Client: What is the target, and where is the site?

Consultant: It is heme-binding protein 2 from a mollusc, possibly just one domain. The site spans helices and loops, mixing aromatic and positively charged side chains.

Client: Here is the target sequence: MFTAIKTAFTSKGLDMPEYTVLNKTEDSAPSPPYEERQYPETKWVSTSIQGMVLKEATSKGFRRLFNYIQGANKSGVKIEMTSPVPTKVVPGAGPNCENTFTVSFFIPPENAANPPEPTDKDVFIDSWPAQTIYARTFGGFAKDDDWLTNSQELAKDLKDKPLNQSYWFTAGYDSPFKMFSRRNEVWYVKAENSEQ

And the starting minibinder, of 92 residues: MDELLEKVAEEIAKYALEGMYMMPSYDDDKGTVDVIFFYKRFSVETSIDMDGKTKIKVERNDNDEEALREMLETVEKAVKKTIEVIEEWKKQ

Consultant: All structures and effects on binding here are computed, not measured. Swapped residues are always the binder's, and the partners they touch are the target's. Each variant is made from, and compared with, the best design so far, called the reference.

Client: Leu5 rests on Phe141, and Arg41 on Gln70 and Ala72. What do Leu5Tyr and Arg41Val do?

Consultant: Predicted binding is greatly reduced. No reliable pose emerges, so neither swap can be singled out.

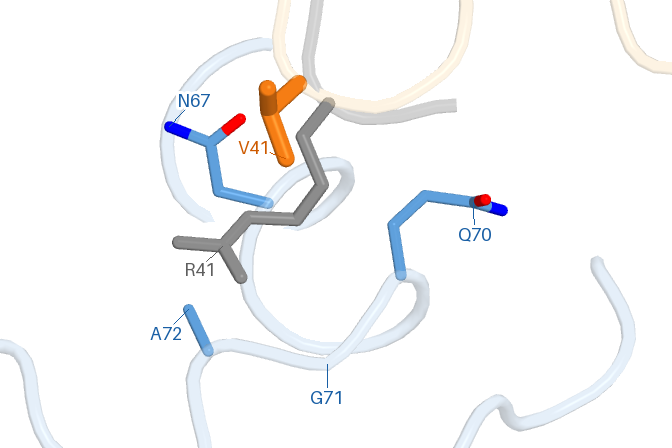
Arg41Val near target Gln70 and Ala72, with the old side chain gray, the new one orange and target residues blue. Here and below, any dashes link polar atoms that lie close in one sampled model; only those that persist from model to model count as bonds in the text.

Client: What about the helix swaps Ala13Ser and Glu76Asp? Ala13 touches Lys178; Glu76 has no regular partner.

Consultant: Predicted binding is essentially unchanged. Neither new residue keeps a contact, suggesting the Lys178 contact is dispensable.

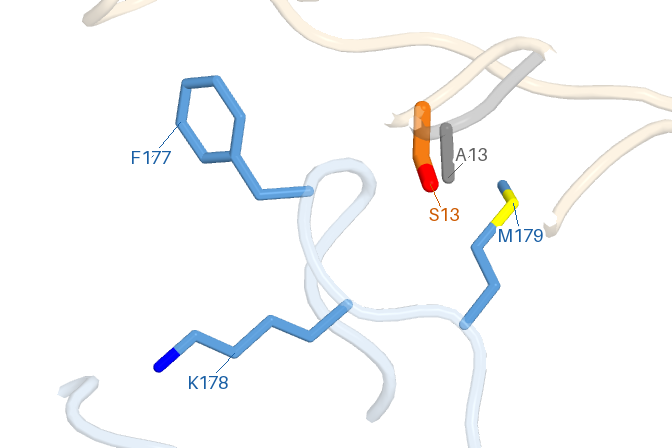
Ala13Ser beside target Phe177, Lys178 and Met179.

Client: On the second strand, Phe38 lies against Phe62, Arg63 and Phe66. Suppose Phe38Gln comes with Arg41Phe, beside Gln70?

Consultant: That is expected to reduce affinity sharply. The binder has no dependable placement, perhaps because polar glutamine cannot replace a ring against two target phenylalanines, though either swap could contribute.

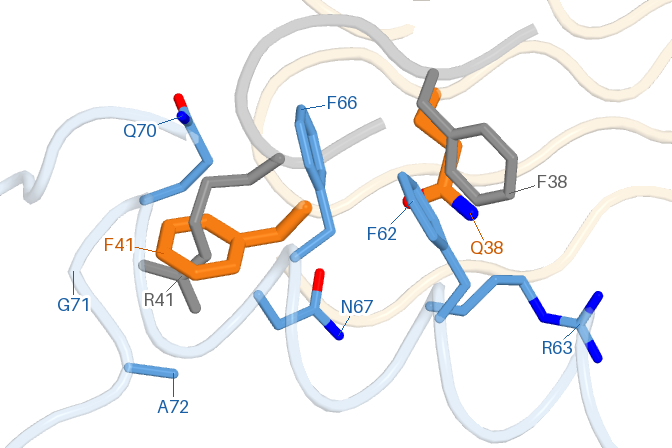
Phe38Gln and Arg41Phe with target Phe62, Arg63, Phe66 and Gln70.

Client: And Phe38Thr on that patch, with Gly19Ile, where the loop glycine grazes Phe66 and Phe177?

Consultant: The variant is predicted to bind far worse, with no trustworthy pose. Threonine may cover too little of the patch, and isoleucine may strain the loop.

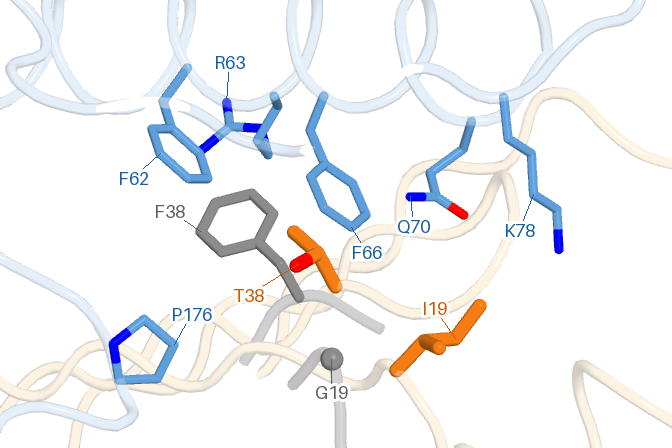
Phe38Thr and Gly19Ile near target Phe62, Phe66 and Pro176.

Client: Met20 just brushes Pro176. How does Met20Ser fare with Phe38Gly?

Consultant: It gives a large predicted loss, and the pose is uncertain. Removing Phe38 is the likely common cause in these three variants, although it never changes alone.

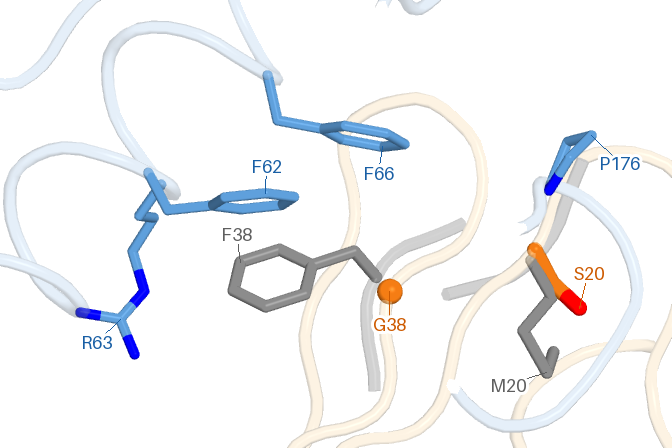
Phe38Gly and Met20Ser laid onto the reference pose, near target Phe62, Phe66 and Pro176.

Client: On the first strand, Tyr21 meets Phe66, Met81 and Pro176. What of Tyr21Trp plus Arg41Leu, by Gln70 and Ala72?

Consultant: Predicted affinity stays about level. Trp21 adds Phe62 and Ser175, Leu41 moves to Asn67, and binder Glu59 leans on Arg63. Extra contacts bring no evident benefit, so the starting design remains the reference.

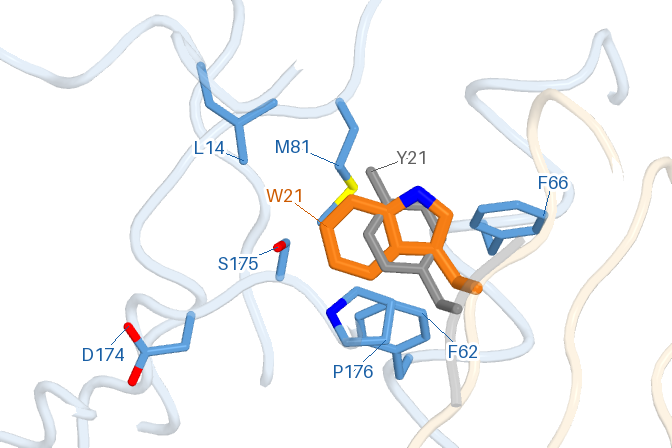
Tyr21Trp among target Phe62, Phe66, Met81, Ser175 and Pro176.

Client: Glu59, on the fourth strand, forms a salt bridge with Arg63. What if Glu59Gln accompanies Arg41Lys in the loop?

Consultant: Predicted binding is reduced. Gln59 touches Arg63 without pairing charges, Lys41 meets Gln70 and Gly71, and binder Pro24 gains Phe141. Possibly nothing here compensates for the lost bridge.

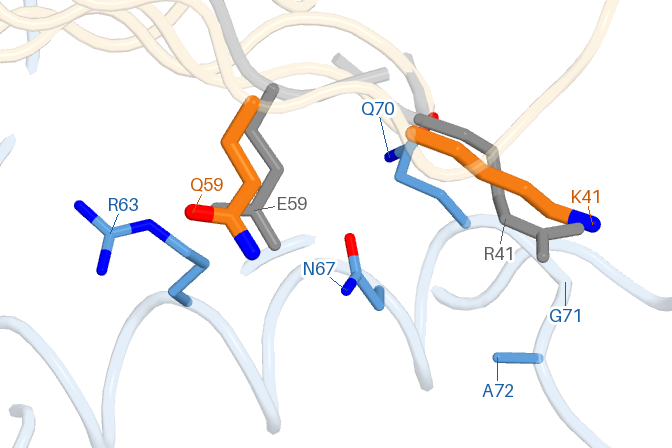
Arg41Lys and Glu59Gln near target Arg63, Gln70 and Gly71.

Client: How about Asp2Val, Pro24Ala and Asp28Glu? Asp2 skims Phe141, Pro24 skims Phe141 and Met179, and Asp28 pairs with Lys143.

Consultant: They are expected to reduce affinity. Glu28 keeps the salt bridge and Ala24 still skims Phe141, but Val2 loses contact. The binder shifts, its Tyr21 trading Met81 for Phe62, which may be a poorer fit.

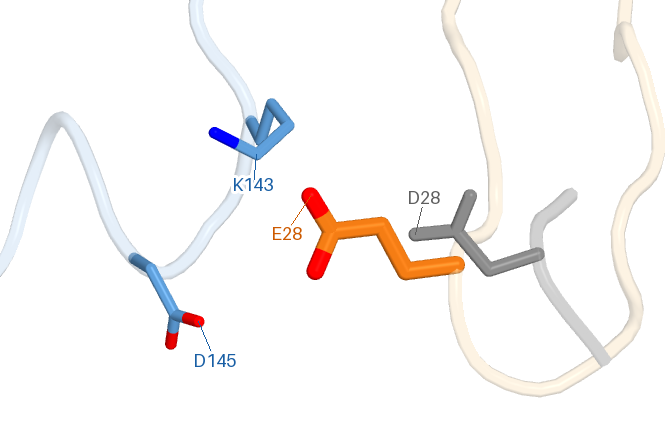
Asp28Glu beside target Lys143 and Asp145.

Client: And Arg41Leu with Glu59Tyr, replacing the partner of Gln70 and Ala72 and the bridge to Arg63?

Consultant: Predicted binding is improved, and this becomes the reference. Leu41 lies against Asn67 and Gln70, Tyr59 against Arg63, and binder Asp27 gains a salt bridge with Lys55. A broad ring may cover arginine better than glutamine does, but the two swaps share the credit.

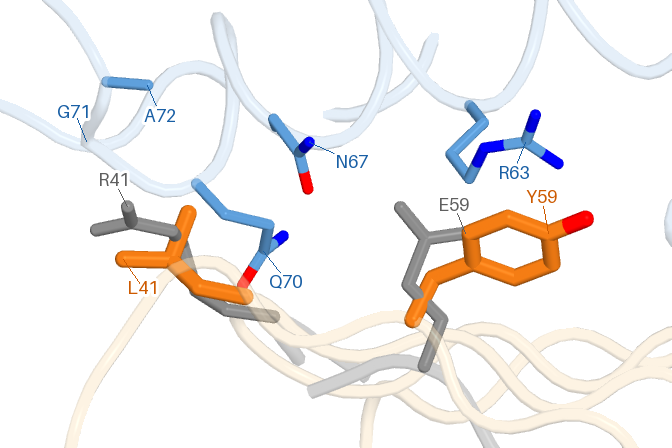
Arg41Leu and Glu59Tyr with target Arg63, Asn67 and Gln70.

Client: Consider Leu5Glu, Tyr21His and Met22Arg. Leu5 meets Phe141, Tyr21 meets Phe66, Met81 and Pro176, and Met22 grazes Pro176 and Phe177.

Consultant: The predicted loss is large, with no reliable pose. Putting charged or polar groups against these nonpolar surfaces is probably costly.

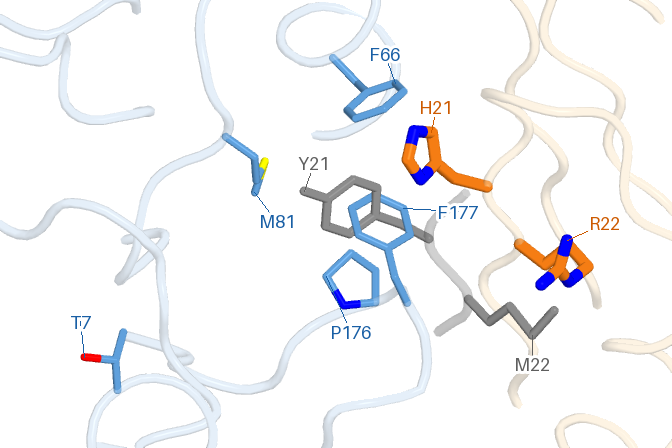
Tyr21His and Met22Arg near target Phe66, Met81, Pro176 and Phe177.

Client: In this reference, Glu18 has no lasting partner, while Glu45 bridges to Arg63. What follows from Glu18Gln and Glu45Lys?

Consultant: That variant is predicted to bind much worse and cannot be placed with confidence. Reversing the charge at 45 plausibly turns attraction to Arg63 into repulsion.

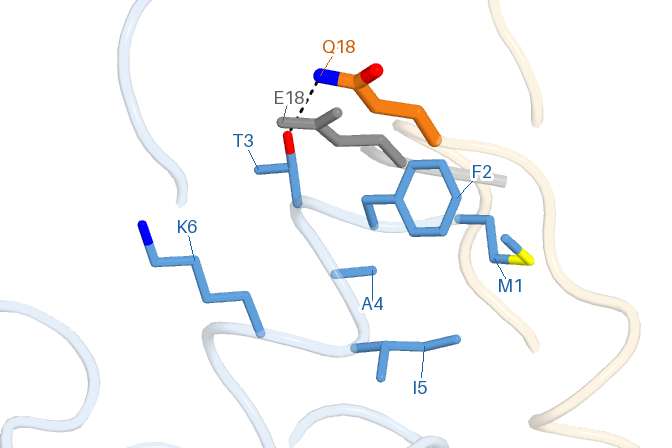
Glu18Gln with target Met1 through Lys6.

Client: What about Glu10Lys, Ala13Ser and Tyr21Trp? Glu10 lacks a stable contact, Ala13 now brushes Phe177, and Tyr21 sits on Phe66, Met81 and Pro176.

Consultant: Together they are expected to enhance affinity, and all three enter the reference. Trp21 adds Leu14, Asp174 and Ser175, Ser13 brushes Met179, and Lys10 has no regular partner. The larger ring may fill the pocket better, but its earlier neutral showing suggests the accompanying residues matter.

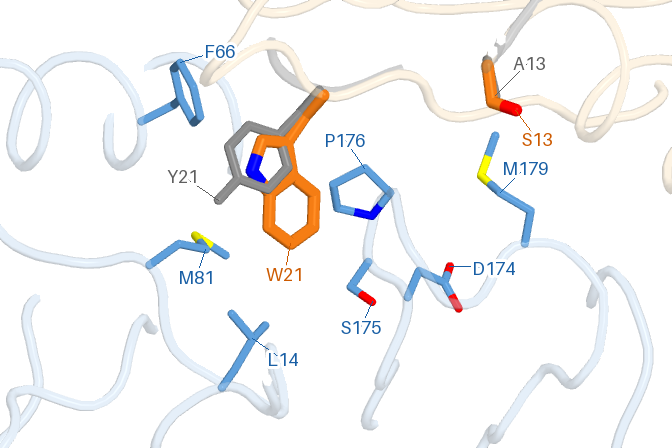
Tyr21Trp and Ala13Ser with target Leu14, Phe66, Met81, Pro176 and Met179.

Client: Suppose Trp21Phe in that pocket joins Phe38Tyr, over Phe62, Arg63 and Phe66?

Consultant: Predicted binding hardly moves, and the reference stands. Tyr38 keeps those partners, while Phe21 retains only Phe66 and Pro176. Both positions seem to tolerate another aromatic ring.

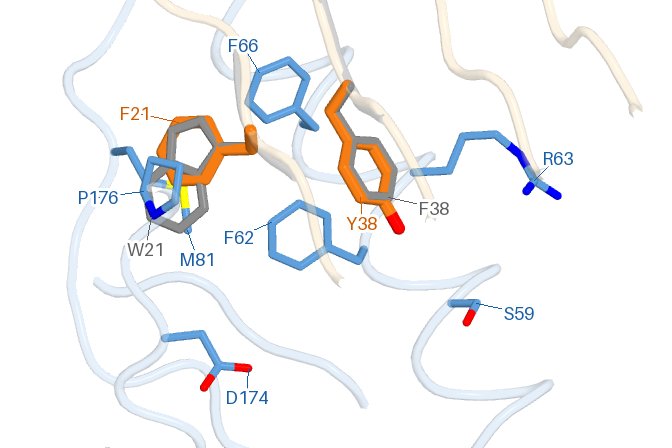
Trp21Phe and Phe38Tyr near target Phe62, Arg63, Phe66 and Pro176.

Client: On the second strand, Ile36 lightly touches Ser59, and Tyr39 lightly touches Phe66. What do Ile36Asp and Tyr39Trp bring?

Consultant: A predicted gain, so both are carried forward. The same faint contacts remain, and they do not explain the result.

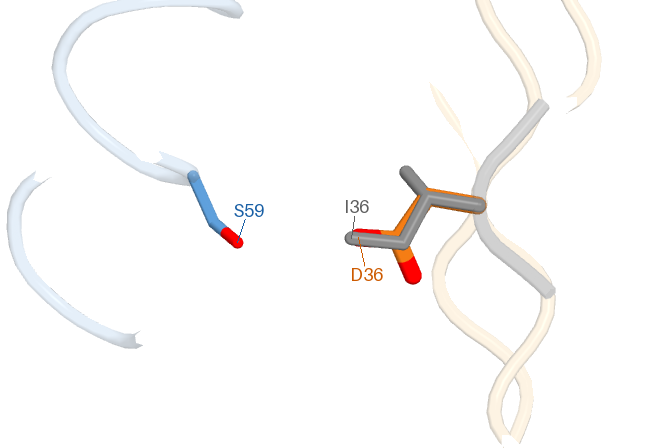
Ile36Asp beside target Ser59.

Client: Met23 rests on Phe62, and Trp39 grazes Phe66. How do Met23Phe and Trp39Lys compare?

Consultant: That variant is predicted to bind worse, though the partners stay the same. A rigid ring may fit less well than flexible methionine, or lysine may support the strand less well than tryptophan.

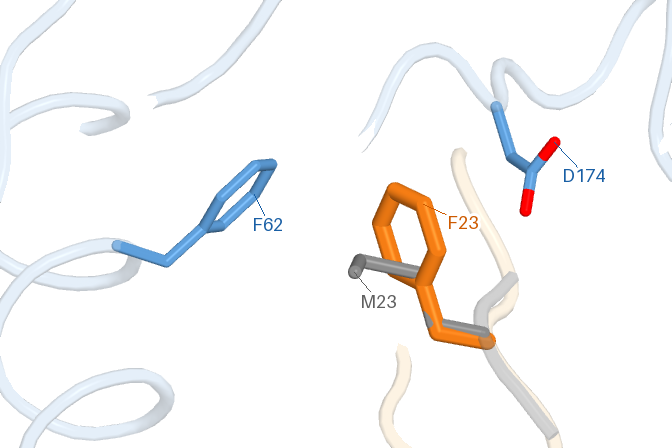
Met23Phe near target Phe62 and Asp174.

Client: And Glu18Met with Phe42Gln? Glu18 has no settled contact, and Phe42 only skims Asn67.

Consultant: Expected affinity is much the same, so neither is kept. Met18 brushes Thr7, Gln42 still skims Asn67, and binder Asn61 gains contact with Asn67. Both swapped positions appear peripheral.

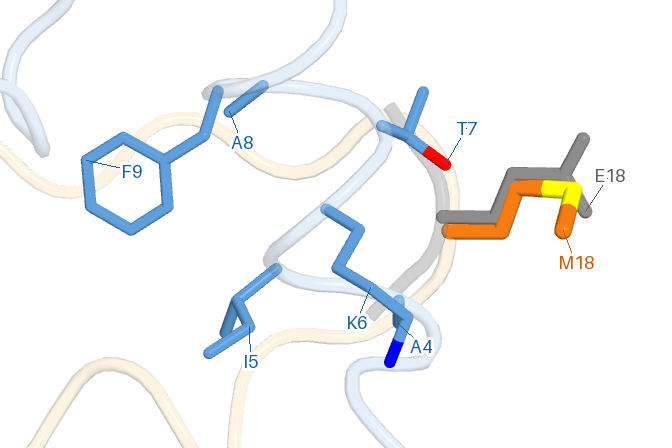
Glu18Met with target Ala4 through Phe9.

Client: Lys10 now lies on Met179, while Leu17 and Glu18 lack regular partners. What of Lys10Ala, Leu17Met and Glu18Lys?

Consultant: There is no clear predicted change, and the reference holds. Ala10 scarcely reaches Met179 and the loop residues stay free, suggesting the lysine contact adds little.

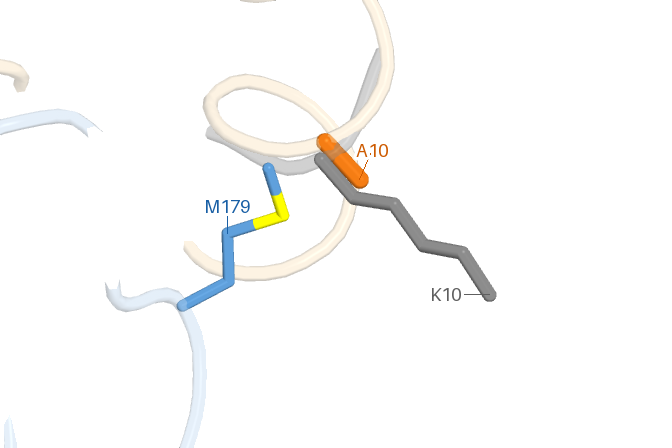
Lys10Ala beside target Met179.

Client: What happens with Trp21Phe and Phe38Glu? Here Trp21 touches Leu14, Phe62, Phe66, Met81, Ser175 and Pro176, and Phe38 covers Phe62, Arg63 and Phe66.

Consultant: Predicted binding falls steeply. Phe21 keeps Phe66, Met81 and Pro176, binder Met23 gains Pro176, and Glu38 meets Phe62 and Phe66 but loses Arg63. Since Phe21 is tolerated alongside Tyr38, the likely cause is glutamate's charge against the aromatic patch.

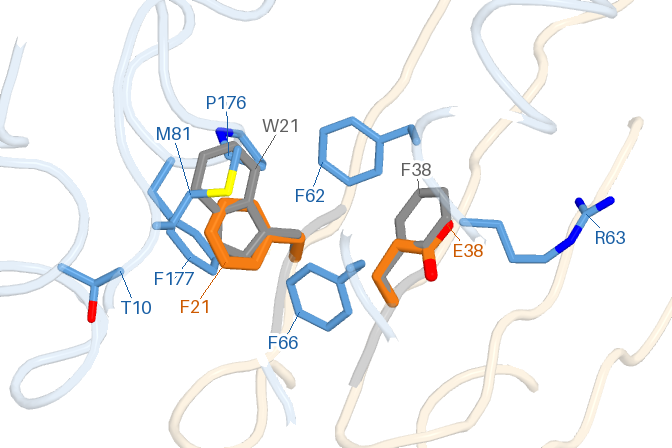
Trp21Phe and Phe38Glu with target Phe62, Arg63, Phe66, Met81 and Pro176.

Client: Which design comes out best overall?

Consultant: The one carrying Glu10Lys, Ala13Ser, Tyr21Trp, Ile36Asp, Tyr39Trp, Arg41Leu and Glu59Tyr. It is predicted to bind far better than the start, with a confidently modelled interface.

Its sequence is: MDELLEKVAKEISKYALEGMWMMPSYDDDKGTVDVDFFWKLFSVETSIDMDGKTKIKVYRNDNDEEALREMLETVEKAVKKTIEVIEEWKKQ

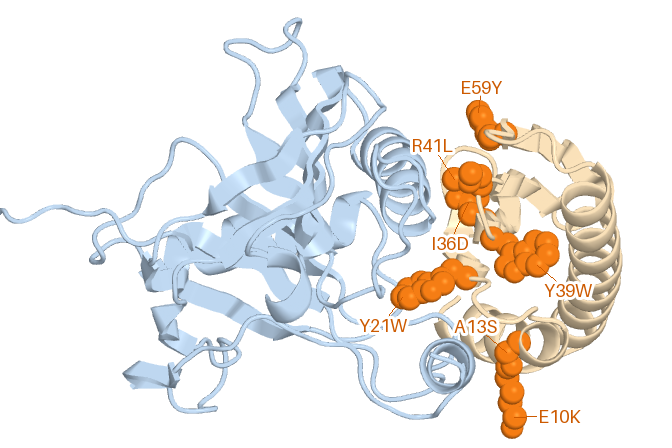
The final complex, with the target pale blue, the binder pale orange and side chains that differ from the start as orange spheres.

Client: So what does this target want from a binder?

Consultant: The predictions favor an aromatic center: phenylalanine or tyrosine at binder position 38, over target Phe62 and Phe66, and a ring such as tryptophan at 21, reaching Met81 and Pro176. Binder Met23 and Leu5 add nonpolar contact with Phe62 and Phe141, respectively.

Around that center, they favor acidic residues facing the target's positive charges: binder Glu45 with Arg63, Asp27 and Asp34 with Lys55, and Asp28 with Lys143. Binder Tyr59 against Arg63 and Leu41 against Asn67 and Gln70 are favored as a pair, as are Asp36 and Trp39, for reasons that are unclear.

They argue against small, amide or charged side chains at 38, lysine at 45, and making positions 5, 21 and 22 polar together. Because the swaps come in groups, each single-position preference remains an inference.